User: The target is a corrinoid adenosyltransferase from the Parcubacteria group: MLYTGRGDDGTTTLYGGKKRIGKDSKIIGALGSVDETNSFVGWCKAEACEEEMKQVLEAAQQVLFVLQAEIAGSDKTVRVRDVQRMEKDIKKFSAELAPIKGFVLAGETKRAAMLDVARTIARRAERCINKGLNEGELKIGEAALAYLNRLSSLLYVLARVTNVRARKKEKPPKY
The starting binder is a 79-residue minibinder: GDLEKKRAFFEEELRHAVELMASGEVDRTELMVIGAKFARFAKKNGIDIEEESAKLEAQLDEDDAQNLRQFAEFTVALQ
What does the binding site look like, and how does the binder meet it?

Expert: The site joins two surfaces. One is helical and includes the target's I28, L31, D35, F65 and A69; the other is made of loops, with L14, Y15 and R20 in one stretch and S74 and D75 in another. The binder covers it with helices 1, 2 and 4. Binder F9, F10, F38 and F41 gather around the target's L14, while binder R28 and R40 form salt bridges with D35 and D75. Every structure and every ranking discussed here is a computer prediction, not a measurement.

User: Take R28K/K37N/L78Q first. R28 and K37 are on helix 2, L78 on helix 4. How does that design compare?

Expert: It ranks about level with the start, so the start remains the working design. K28 keeps the salt bridge to the target's D35, as expected when one positive side chain replaces another. K37 had touched L14 and Y15 and paired with D24; N37 keeps only L14, now with a hydrogen bond to its backbone. Q78 still lies against F65 and A69 but loses L78's backbone hydrogen bond to S74.

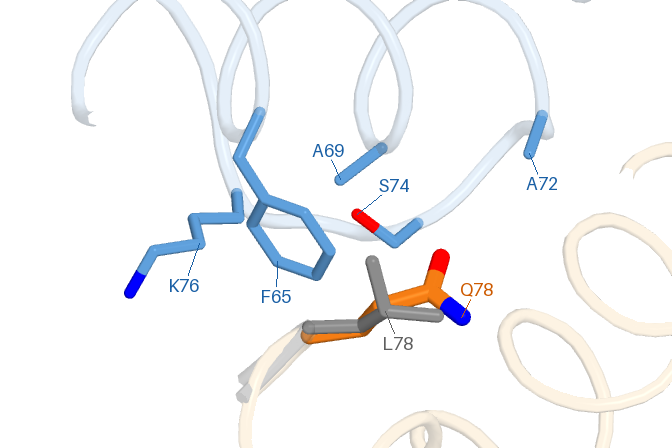
L78Q in close-up, with the old side chain gray, the new one orange, and target residues including F65, A69 and S74 blue. The close-ups each come from a single predicted structure, whose polar contacts are dashed; some don't hold up in repeat predictions, and the text doesn't count them.

User: What about E13I/V33M/F74W, spread over helices 1, 2 and 4?

Expert: That ranks lower, and the edits are dropped. In the working design, E13 touches the target's T13 and L14 and hydrogen-bonds to L14's backbone, V33 makes only light contact around I28 and L31, and F74 rests on F65. The prediction for the new design settles on no reliable pose, so there are no new contacts to read. Isoleucine can't replace glutamate's hydrogen bond, which may contribute, but three edits changed together.

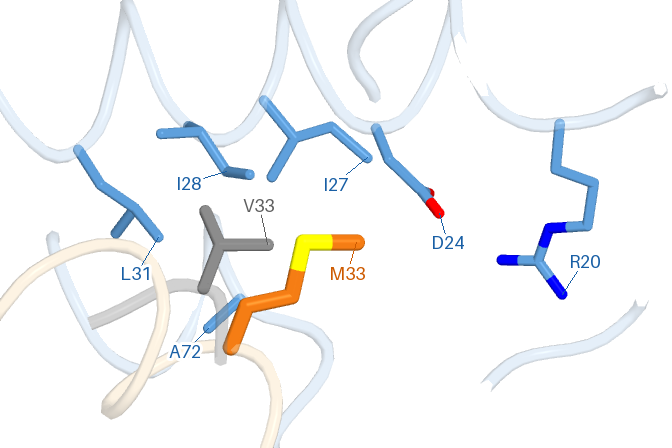
V33M in close-up, with target residues including I27, I28, L31 and A72.

User: Next is A17L/R40F/K43T. A17 is on helix 1, the other two on helix 2 near the target's D75. Does it hold up?

Expert: No, it ranks far lower, and the working design stays put. R40 and K43 both form salt bridges with D75, and R40 also hydrogen-bonds to the backbone of G73; A17 only grazes Y15. The new design has no trustworthy pose. Removing two positive charges beside an aspartate is a plausible cause, though the trial can't separate the three edits.

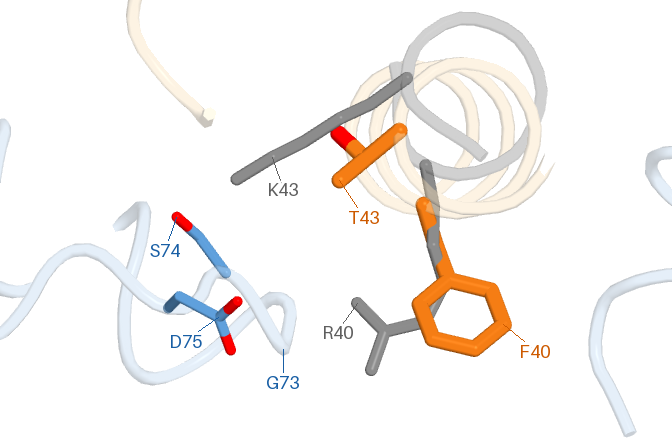
R40F and K43T in close-up, with the target's G73, S74 and D75.

User: H16→S is a single edit on helix 1, where the histidine touches the target's T4 and Y15. Does the smaller side chain matter?

Expert: Hardly: the design ranks about the same, and H16 stays. S16 gives up T4 but still touches Y15, adding hydrogen bonds to it from both its side chain and its backbone. Those polar contacts may offset the lost bulk. Elsewhere, binder F10 loses L14 and binder E25 gains contact with K18.

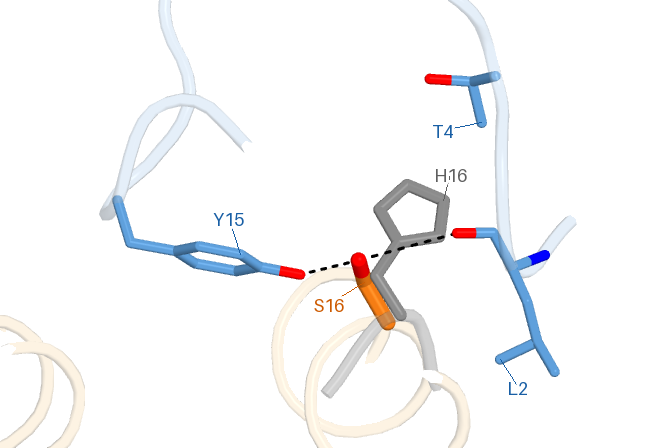
H16S in close-up, with the target's L2, T4 and Y15.

User: E12M/L78M/Q79F puts larger or greasier side chains on helix 1 and at the C-terminal end. How does it do?

Expert: It ranks lower and isn't carried forward. E12 has no steady contact to lose and Q79 only brushes the target's K76, but L78 sits on F65 and A69 and makes a backbone hydrogen bond to S74. With no dependable pose for the new design, the contacts don't say which edit hurts.

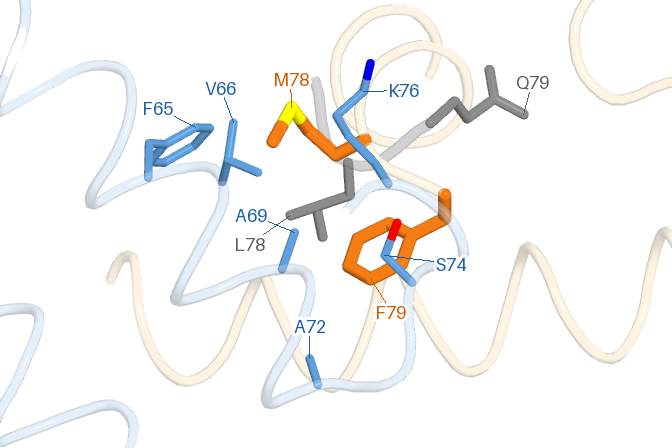
L78M and Q79F in close-up, with target residues including F65, A69, S74 and K76.

User: A36 lies on helix 2 against the target's A72 and S74. What does A36→H do?

Expert: It makes the design rank lower, so alanine stays. The predicted pose is no longer reliable. Since this is the only edit, the drop belongs to it, and the likely reason is size: histidine is much bulkier than the alanine that fits against A72 and S74.

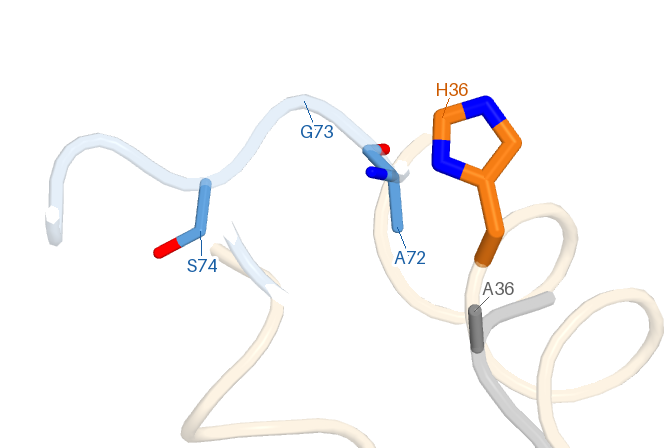
A36H in close-up, with the target's A72, G73 and S74.

User: T29, also on helix 2, touches only the target's L31. And T29→F?

Expert: This design ranks higher and becomes the working design, so F29 is carried forward. The phenylalanine reaches I28, L31, G32 and D35, probably because a large, greasy ring covers more of this helical surface than threonine can. Nearby contacts shift too: binder R40 now touches S74 and D75 but loses its hydrogen bond to G73's backbone, and M32 no longer reaches F65.

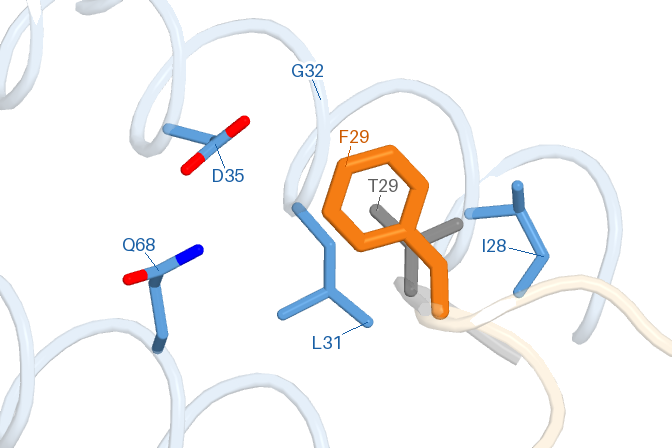
T29F in close-up, with target residues including I28, L31, G32 and D35.

User: Now A17V/F29D/F74M, which replaces that new phenylalanine with an aspartate. Where does it land?

Expert: About level with the working design, which keeps F29 and the other two original residues. D29 still touches the target's I28 and L31 but loses G32 and sits near D35, where two negative charges should repel. V17 gains firm contact with Y15, while position 74 has no steady contact before or after. A gain at 17 could be masking a cost at 29, but this design alone can't show it.

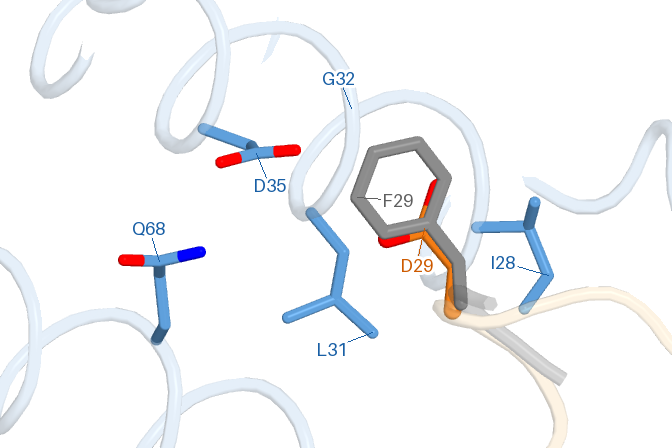
F29D in close-up, with target residues including I28, L31, G32 and D35.

User: K43N/A58P/E73A changes one residue near the target's D75 and two that touch nothing. Any effect?

Expert: Yes, it ranks higher, and all three edits join the working design. K43 was only grazing D75 by this stage; N43 makes a hydrogen bond to it. That suits an acidic partner and may help. Positions 58 and 73, on helices 3 and 4, have no steady target contact either way, so any contribution from them isn't visible at the interface.

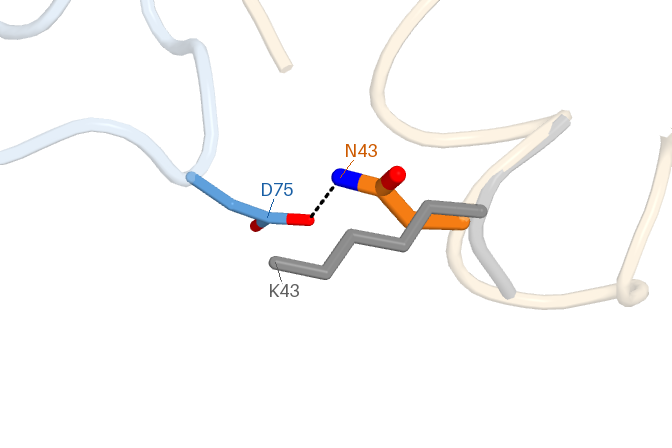
K43N in close-up, with the target's D75.

User: A17V/Q66A/F74M brings back two earlier edits, this time with F29 left alone. What happens?

Expert: The design ranks higher, and all three edits are kept. V17 now rests firmly against the target's Y15, which A17 scarcely reached; the larger greasy side chain probably fills that space better. Positions 66 and 74, both on helix 4, have no steady contact before or after, so their share of the gain stays unknown.

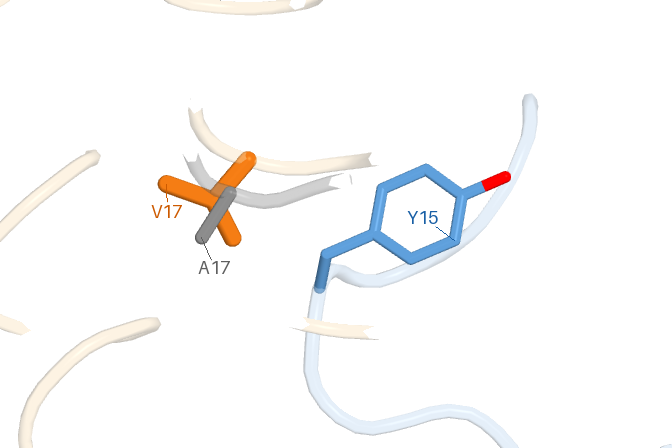
A17V in close-up, with the target's Y15.

User: Back to A36, which now touches the target's A72, G73 and S74. How about A36→Y?

Expert: It ranks far lower, and A36 stays. Again the pose can't be trusted. Tyrosine is another large side chain at a spot where alanine sits close to the target, so crowding is the natural inference.

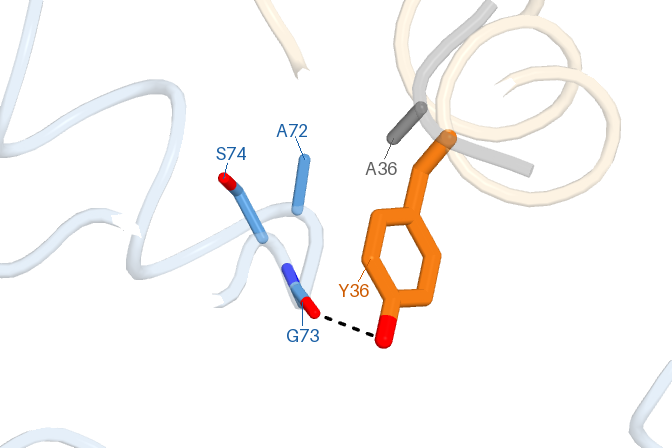
A36Y in close-up, with the target's A72, G73 and S74.

User: H16S/E30L/K37I removes a histidine and two charged residues. Does the binder stay in place?

Expert: No. The design ranks far lower, its predicted pose moves to a different part of the target, and the working design is unchanged. Before, H16 touched Y15, E30 formed a salt bridge with R20, and K37 lay on L14. Now S16 meets V104, L30 meets S153, Y156 and V157, and I37 meets I100 and F103. Swapping two charged residues for greasy ones may favor that other surface, but the edits aren't separated.

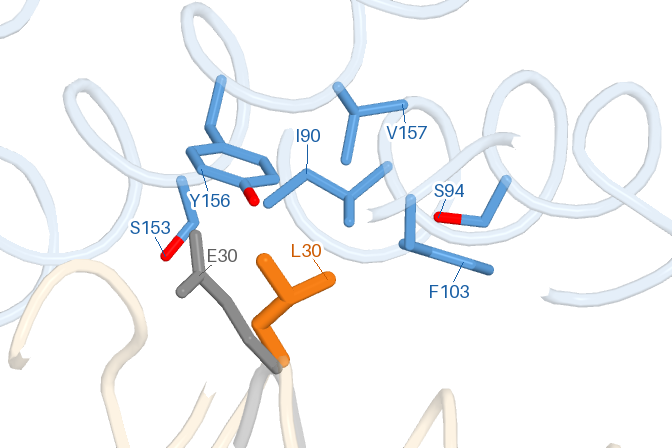
E30L in close-up, with the old binder laid onto the new pose and target residues including F103, Y156 and V157.

User: E25 sits in a loop, with a backbone hydrogen bond to the target's R20. What about E25→W?

Expert: It ranks lower, so E25 stays. The same hydrogen bond is still there, as it comes from the binder's backbone rather than the side chain. The listed contacts therefore don't explain the drop.

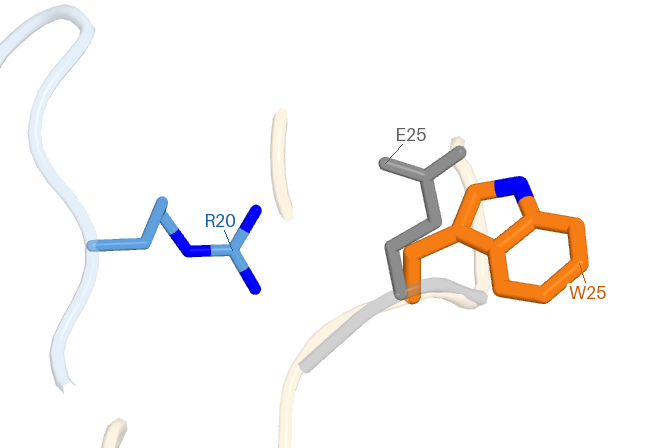
E25W in close-up, with the target's R20.

User: F9N/M32R/A36V touches three contact positions at once: F9 on L14, M32 on L31 and Q68, A36 on A72, G73 and S74. The result?

Expert: Far lower, with no reliable pose, and none of it is kept. Two greasy side chains become polar or charged where they meet the target, which probably costs contact. A36V adds bulk as well, and the blame can't be divided.

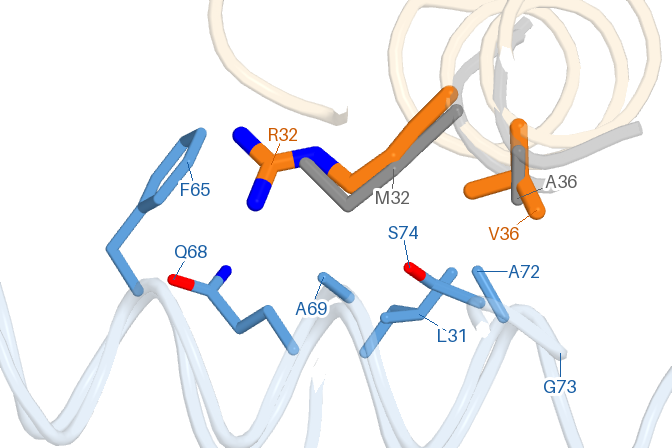
M32R and A36V in close-up, with target residues including L31, Q68, A72 and S74.

User: L78→Y is tested alone. Can tyrosine do leucine's job on helix 4?

Expert: Not according to the prediction: the design ranks lower, and L78 stays. Y78 touches the target's A69 and S74 but loses F65 and the backbone hydrogen bond to S74, and binder M32 loses Q68. The larger, partly polar side chain seems to fit this spot less well.

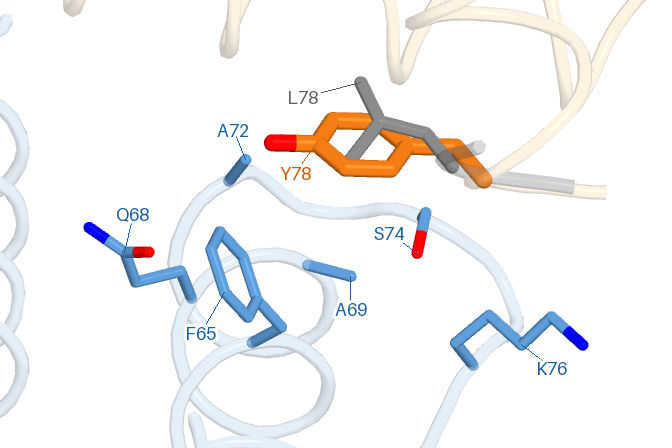
L78Y in close-up, with target residues including F65, A69 and S74.

User: And E13I/V33W/K37F? Here E13 hydrogen-bonds to the backbones of L14 and Y15, V33 touches I21 and A72, and K37 touches L14.

Expert: It ranks far lower, the pose is unreliable, and the working design stands. Isoleucine can't make E13's hydrogen bonds, a likely loss, but the two large aromatic residues arrive at the same time, so the cause remains open.

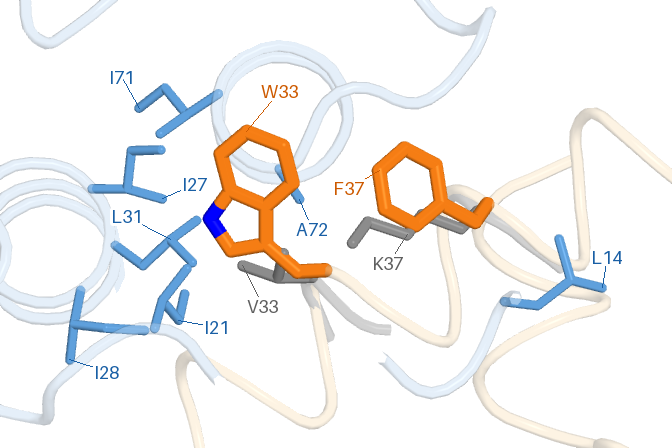
V33W and K37F in close-up, with the variant laid onto the earlier design's pose and target residues including L14, I21 and A72.

User: M32→Q keeps a similar length but makes the side chain polar. Does it still work against L31 and Q68?

Expert: Less well: it ranks lower, and M32 stays. Q32 makes only faint contact with the target's L31, Q68 and A72, probably because a polar side chain gains less from a greasy surface. Binder R40 picks up a salt bridge with D8, but the ranking still falls.

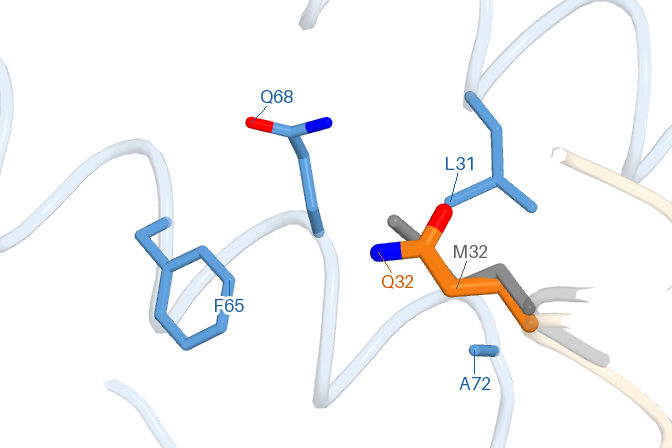
M32Q in close-up, with the target's L31, F65, Q68 and A72.

User: So which design comes out on top, and what does it contain?

Expert: The best is the working design carrying A17V, T29F, K43N, A58P, Q66A, E73A and F74M. It ranks far higher than the start, and its predicted interface is confident.
The final sequence is: GDLEKKRAFFEEELRHVVELMASGEVDRFELMVIGAKFARFANKNGIDIEEESAKLEPQLDEDDAANLRQFAAMTVALQ

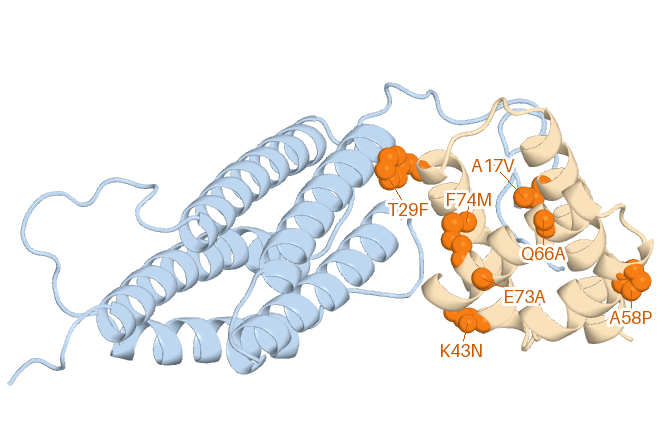
The whole final complex, with the target pale blue, the binder pale orange, and the side chains that differ from the start shown as orange spheres.

User: What does this target want from a binder?

Expert: On the helical surface, the predictions favor greasy side chains: F29 over I28 and L31, M32 on L31 and Q68, and L78 on F65 and A69. Position 29 has the clearest single-edit gain, and polar Q32 ranks lower. At 78, tyrosine alone ranks lower, while glutamine is tolerated alongside two other edits.

Around the target's L14 and Y15, the final model uses F9, F10, F38 and F41, with V17 against Y15. Position 16 tolerates serine in the starting design. E13 is best left able to hydrogen-bond to the loop backbone; both designs with isoleucine there rank lower, though always with other edits.

Near the acidic D35 and D75, positive or hydrogen-bonding side chains look suitable: R28 or lysine at 28, R40, and N43. The evidence at 40 and 43 comes from combined edits. Position 36 should stay small, since histidine and tyrosine each rank lower on their own. Finally, avoid trading several polar or charged interface residues for greasy ones at once: in one such design, the predicted pose leaves the site altogether.